# Editing a nanobody against a FeoA-like domain

The target is a ferrous iron transporter FeoA-like domain-containing protein from Chromatiaceae.

Target sequence: MDQRVSNPVQLTELPAGTAAMVSQIAGGRELRRKLRGLGIRLGSRIRIEHRRGSGLVVSSGSVRVALGGGIVDKLLVTPVEPDPPEQH

Starting nanobody: QVQLVESGGRLVQTGGSLRLSCAASGDTSSIFNMGWFRQAPGKEREFVAAILLSKGRKYYADSVAGRFTISRDNAKNTVALQMNSLKPEDTAIYYCAAEKRTSRLFGDQYWGQGTQVTVSS

The predicted pose of the binder on its target:
């Protein structure tokens, strides 16, 4: 039960429909600039809408963004989970 | 390929409980997660819950957290959704979904036929 939401995982590990916060971009400055132009940066909250080929379609707010396979492999995210009430 | 069969949907009263089940069959060897989505009339299909089959990690939508529990049954490639404290806004067709891993990162996403859950006030 020590698992906190601060443990980053590969974006591609998350099931479609789940939300996560971008924790790390494992690429250089050019990739980060490209992602920022798409509205995705460290701290962005995104939701996986569906898979497409080797990539994903994600959403940030009301905007949907298609991320290619080479890009999705470089995103580490922290899953956003509701804090469930403790069972008492 | 993969067939998903849901069961358990029915009419229940507000505050009641219901357990849905979903069994996967066919070419199931590379399924890496299974879960549930739902669609109410006039709304888009929305995520409800999912479980990673290898790790057992569970994910829930905010709207159901604390009330719904996803679990793997002992039967192979079967998941269940225990729904407690049901509300009228939980009324929807509930769809089982599965995702397969393929050569690189992703495989196909599969859907069941859906099972109707109706929560009366």
């Amino acid at each position: 039960m020590d698992q906190r939401v601060s443990n980053p995982v590969q974006l591609t590990e998350l099931p479609a429909g789940t939300a996560a916060m971008v924790s790390q971009i494992a690429g250089g400055r050019e990739l980060r600039r490209k992602l920022r132009g798409l509205g995705i940066r460290l701290g962005s909250r995104i939701r996986i809408e569906h898979r497409r080929g080797s990539g994903l379609v994600v959403s940030s707010g009301s905007v949907r963004v298609a991320l290619g396979g080479g890009i999705v492999d470089k995103l580490l995210v922290t899953p956003v989970e509701p804090d469930p009430p403790e069972q008492h | 390929q993969v067939q998903l069969v849901e069961s358990g949907g029915r009419l229940v009263q507000t505050g009641g409980s219901l357990r849905l089940s979903c069994a996967a069959s066919g070419d199931t060897s590379s399924i890496f997660n299974m879960g549930w989505f739902r669609q109410a009339p006039g709304k888009e299909r929305e995520f409800v819950a999912a479980i990673l089959l290898s790790k057992g990690r569970k994910y829930y939508a905010d709207s159901v957290a604390g009330r719904f529990t996803i679990s793997r049954d002992n039967a192979k490639n079967t998941v269940a959704l225990q729904m407690n404290s049901l509300k009228p806004e939980d009324t929807a067709i509930y769809y089982c979904a599965a995702e397969k891993r393929t050569s690189r990162l992703f495989g196909d996403q599969y859907w069941g036929q859906g099972t109707q859950v109706t929560v009366s006030s």

Numbering runs sequentially along each chain, without an antibody scheme. Every structure and binding effect here, however believable, is computed rather than measured.

The starting binder surrounds target P15 with N33 from CDR1 and A50, L52 and Y59 from CDR2. Framework F47 rests on target G17 and T18, R57 on target P79, and CDR3's F106 on target T12, R51 and S54. Binder K55 forms a salt bridge with target E13, while E99 pairs with target R51 and hydrogen-bonds to the target's A16 backbone. This design is the first running best.

## 1. K55S/Q109E

What happens with serine at 55 and glutamate at 109? Predicted binding is greatly reduced. Serine cannot reproduce K55's salt bridge to target E13, whereas Q109 only grazed target A16. The lost charge pair is a plausible cause, but the mutant cannot be placed reliably.

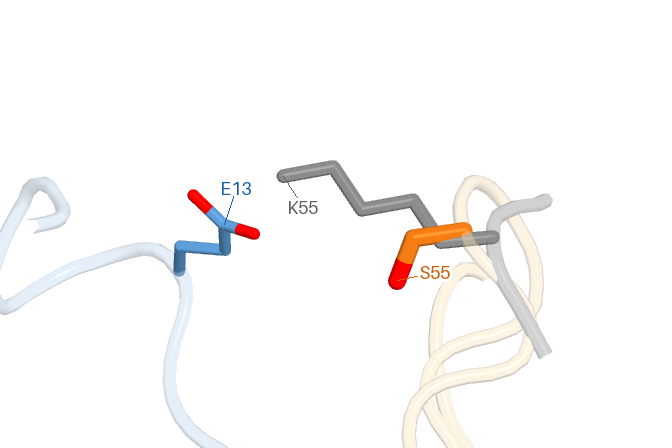
K55S overlaid on the earlier pose near target E13, with the old side chain gray, the new orange and target residues blue. In every panel, a dashed line is a polar contact in that particular model; the text goes by what most predictions agree on, which may be fewer bonds.

## 2. R57L/L105Y

How do leucine at 57 and tyrosine at 105 fare? They bring a large predicted loss. R57 lay against target P79, and L105 brushed target S54. Losing arginine's reach or adding bulk to CDR3 could be responsible; no dependable pose emerges to tell us.

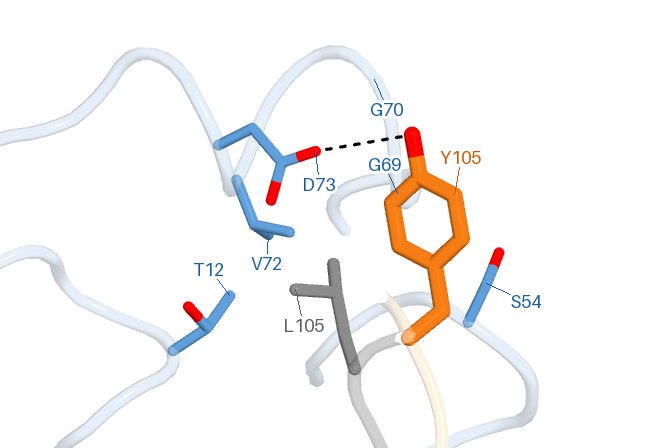
L105Y with target residues including T12, S54 and D73.

## 3. R57K/E99V

Suppose 57 becomes lysine and 99 valine? Predicted binding is sharply reduced, and the placement is uncertain. Lysine keeps the positive charge, but valine offers neither E99's salt bridge to target R51 nor its hydrogen bond to target A16, making it the likelier culprit.

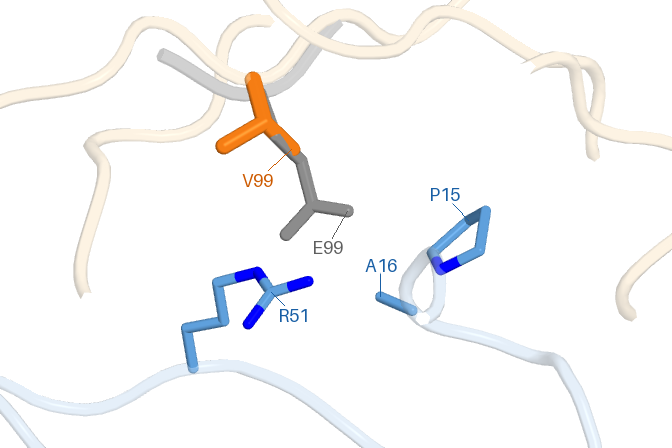
E99V overlaid on the earlier pose, with target P15, A16 and R51.

## 4. K55A/R57Q

What if both of these CDR2 residues become neutral? The result is a predicted loss, though milder than the previous ones, with no trustworthy pose. Alanine cannot pair with target E13, and glutamine has less length to lay against target P79.

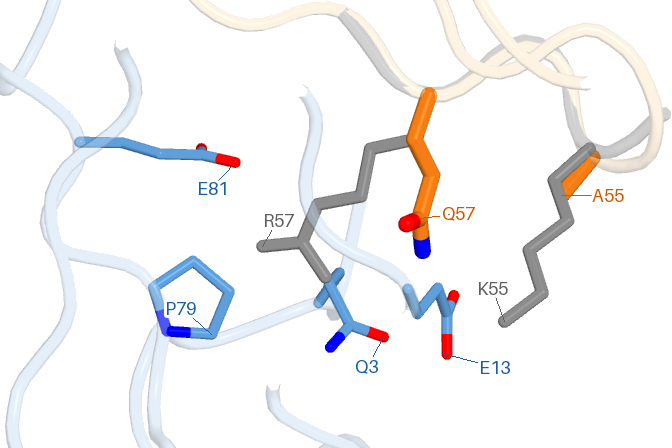
K55A/R57Q overlaid on the earlier pose, with target E13, P79 and E81.

## 5. F32L/E99Q

What about leucine at 32 and glutamine at 99? The predicted loss is large, and the binding geometry doubtful. F32 only skimmed target T12, E13 and R51. Glutamine keeps E99's shape without its charge, suggesting that target R51 needs an acidic partner, although the missing ring may also count.

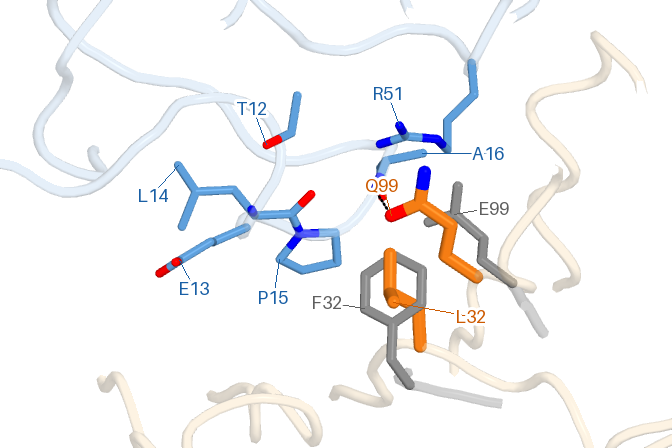
F32L/E99Q with target residues including E13, A16 and R51.

## 6. K100A/L105S

What comes of shortening these two CDR3 side chains? Predicted binding is essentially unchanged, and the running best stays. Position 100 has no lasting target contact either way. S105 brushes target G53 and S54, much as leucine brushed S54, so neither original side chain seems to contribute much.

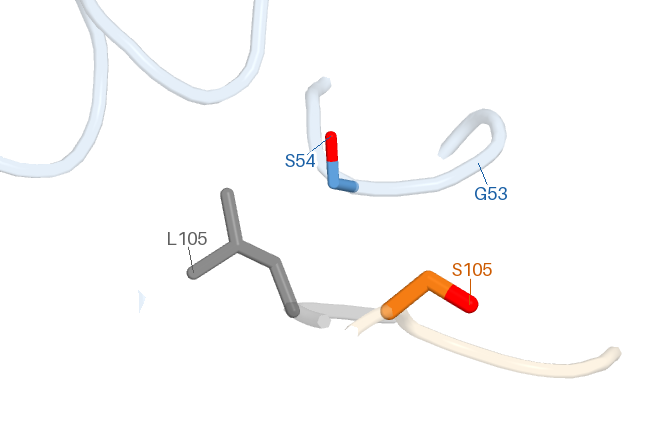
L105S near target G53 and S54, with the old binder overlaid on the new pose.

## 7. L52Y/E99N

And tyrosine at 52 with asparagine at 99? Predicted binding is heavily reduced, leaving no credible pose. Tyrosine may crowd the spot where L52 met target P15, while asparagine is shorter than E99 and lacks a charge for target R51.

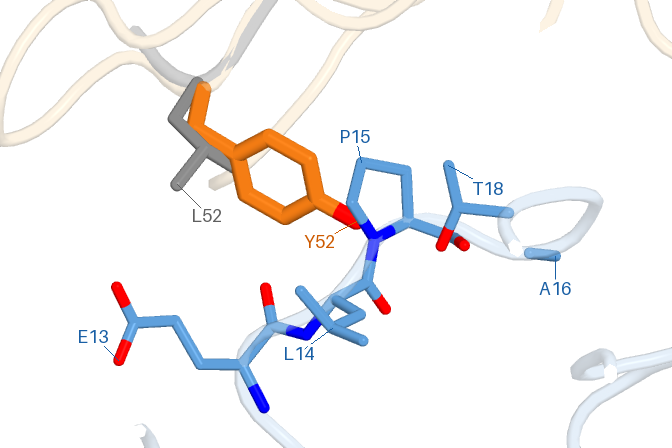
L52Y overlaid on the earlier pose, with target residues including E13 and P15.

## 8. L52N/G107Y

How does asparagine at 52 do alongside tyrosine at 107? Predicted binding is improved, and this mutant becomes the running best. G107 had no lasting contact, but Y107 lies against target R51, and its backbone hydrogen-bonds to that of target G53. Aromatic rings generally suit arginine's flat, charged end.

N52 gives up leucine's contact with target P15 and only grazes target E13, while N33 gains a hydrogen bond to that glutamate's backbone. Either edit, or both, could supply the gain.

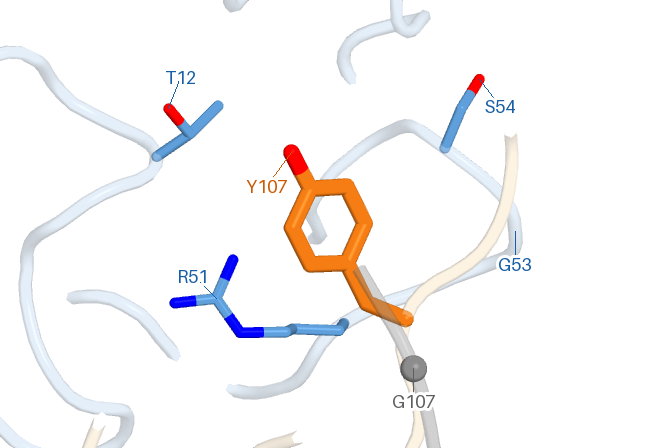
G107Y with target T12, R51, G53 and S54.

## 9. F32D/R57Q

What follows from aspartate at 32 and glutamine at 57? A large predicted loss follows, without a reliable pose. In the running best, F32 rests on target R51, and R57 touches target P79, hydrogen-bonds to the target's N7 backbone and pairs with target E81. The edits remove both the ring and the positive charge behind these contacts.

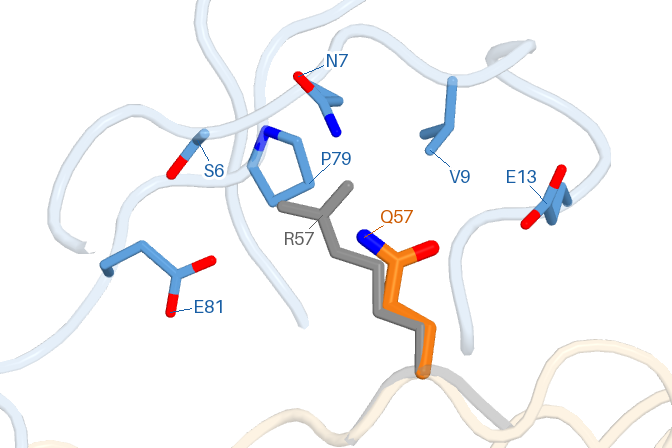
R57Q overlaid on the earlier pose, with target residues including N7, P79 and E81.

## 10. N33D/R57M

Where do aspartate at 33 and methionine at 57 lead? Predicted binding is much reduced, and the pose is unresolved. Aspartate lacks the amide with which N33 probably donates its hydrogen bond to target E13's backbone. Methionine might still cover target P79 but cannot form R57's salt bridge.

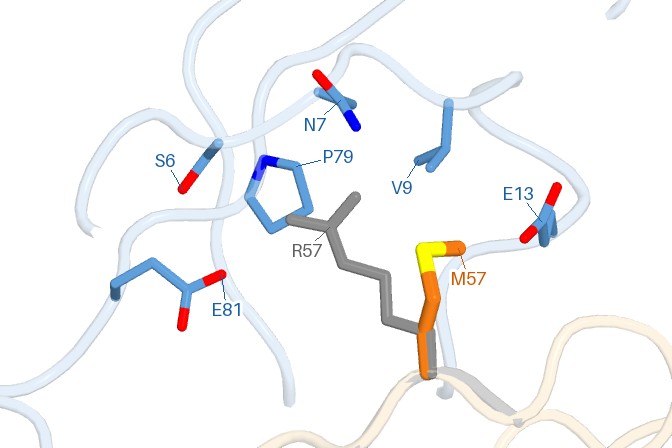
R57M overlaid on the earlier pose, with target residues including N7, P79 and E81.

## 11. K55H/Y107L

What do histidine at 55 and leucine at 107 deliver? They give a predicted loss. H55 trades the salt bridge with target E13 for a hydrogen bond. L107 touches target T12 and R51, but the backbone bond to target G53 disappears, perhaps because the loop shifts. Binder F32, R57 and D62 also lose contacts with target R51, N7 and P82, respectively.

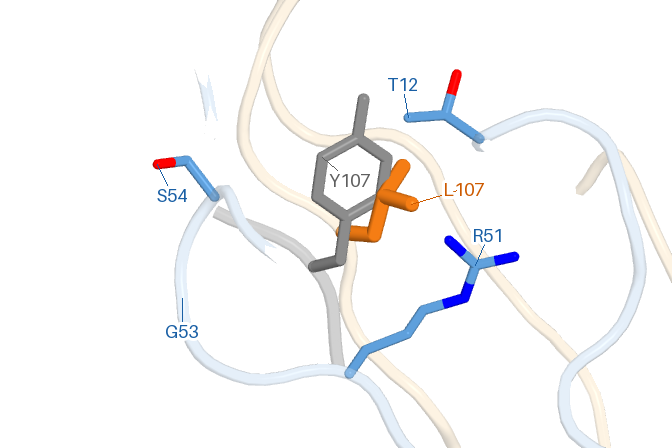
Y107L with target T12, R51, G53 and S54.

## 12. N33V/F106T

What if 33 becomes valine and 106 threonine? Predicted binding is greatly reduced, with no convincing placement. Valine's side chain cannot make N33's hydrogen bond to target E13, and threonine offers far less surface than F106 laid against target G53.

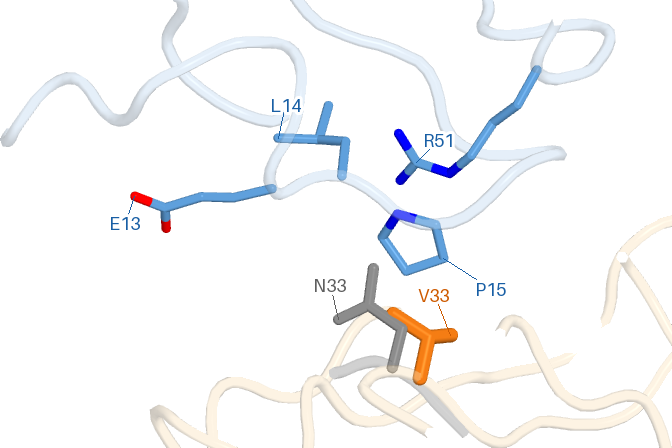
N33V with target E13, L14, P15 and R51.

## 13. Q109E

What does this edit do alone? Predicted binding is about unchanged, so it is not carried forward. Q109 grazed target A16 and H50, whereas E109 hydrogen-bonds to the target's R51 backbone. A new bond need not pay, possibly because a charged group must shed water to make it.

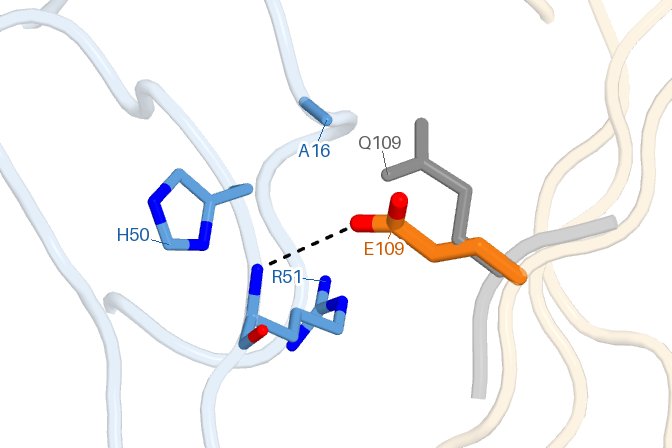
Q109E with target A16, H50 and R51.

## 14. L105G

What happens when 105 loses its side chain? There is a predicted gain, and this mutant becomes the running best. Leucine only brushed target G53 and S54, and glycine still brushes S54. Elsewhere, Q109 now leans on target R51 and hydrogen-bonds to its backbone. Since serine, tried with K100A, brought no gain, glycine's backbone freedom may be what lets CDR3 settle.

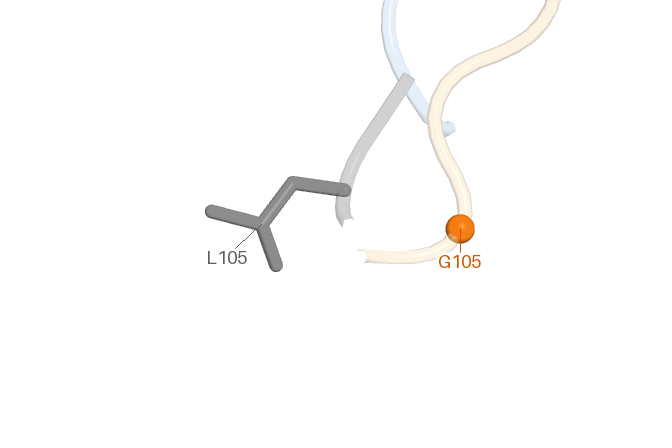
L105G, with no target residue close enough to be drawn.

## 15. R57S/E99K

How about serine at 57 and lysine at 99? The predicted loss is large, and the pose uncertain. Serine probably cannot reach target P79 and E81 as R57 did. Lysine puts a positive charge where E99 paired with target R51, inviting repulsion.

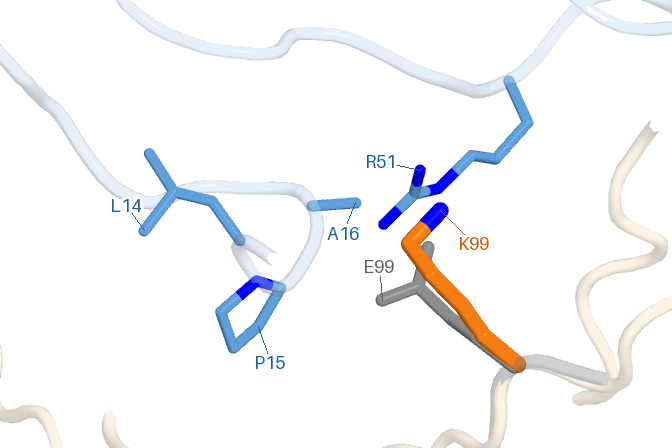
E99K overlaid on the earlier pose, with target residues including A16 and R51.

## 16. N33R/N52R

What if both asparagines become arginine? Predicted binding is steeply reduced, with no dependable pose. N33 fitted against target P15 and bonded to target E13's backbone, while N52 only grazed E13. Despite that nearby acid, the long side chains may be too bulky here.

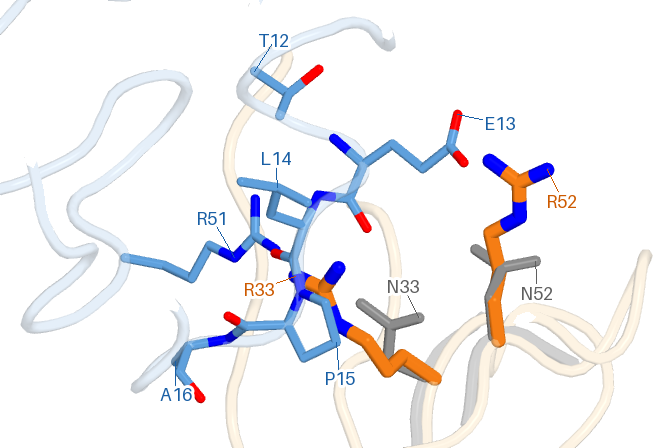
N33R/N52R overlaid on the earlier pose, with target residues including E13, P15 and R51.

## 17. S30G/Q109E

What does glycine at 30 do together with glutamate at 109? Predicted binding is improved, making this mutant the running best. Position 30 has no lasting target contact before or after, and E109 keeps glutamine's contacts with target R51, so these contacts do not explain the gain. Q109E alone was neutral, but that was before L105G, so neither edit can take sole credit.

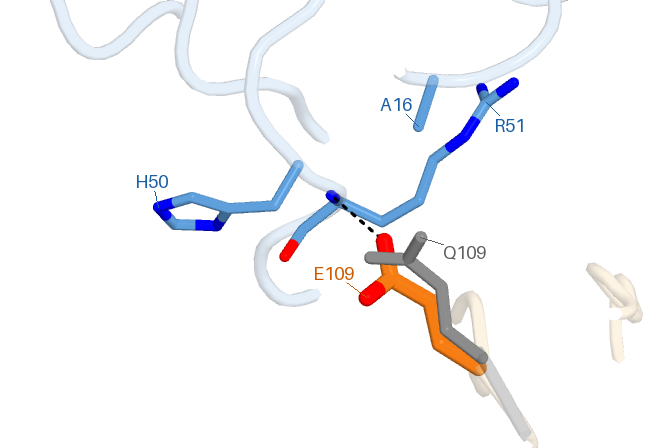
Q109E with target A16, H50 and R51.

## What this target wants

The best design overall carries S30G/L52N/L105G/G107Y/Q109E. Its predicted binding is greatly improved over the start, though the modelled interface is only moderately certain.

Final sequence: QVQLVESGGRLVQTGGSLRLSCAASGDTSGIFNMGWFRQAPGKEREFVAAINLSKGRKYYADSVAGRFTISRDNAKNTVALQMNSLKPEDTAIYYCAAEKRTSRGFYDEYWGQGTQVTVSS

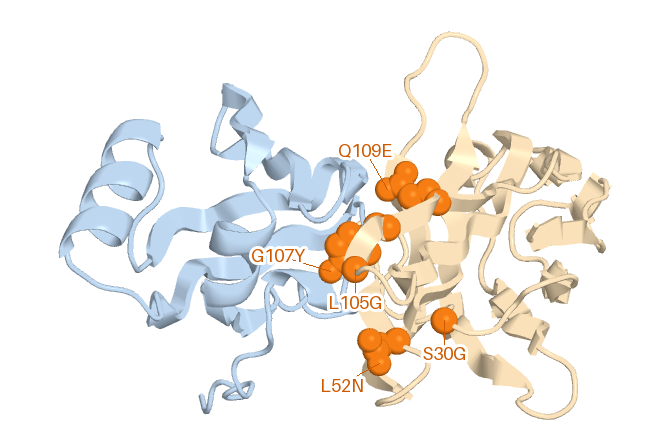
The whole final complex, target pale blue and binder pale orange, with side chains that differ from the start as orange spheres.

The predictions favor surrounding target R51 with an acid at binder position 99 and aromatic rings at 32 and 107, with E109 bonding to its backbone. F106 and Y107 also cover target G53 and S54. Beside them, glycine is favored at 105, the only gain isolated to one edit.

Target E13 appears to want lysine at binder 55 for its charge and a compact amide at 33 for its backbone. Long, positive R57 reaches target P79 and, in the final model, hydrogen-bonds to target S6. Binder F37, F47, A50 and Y59, never edited, supply largely nonpolar cover for target P15 through T18.

The predictions argue against removing the charges at binder 55, 57 or 99, replacing N33, adding bulk at 52, or giving up the rings at 32, 106 and 107. Each of those losses came from paired edits, so the case against any single substitution remains an inference.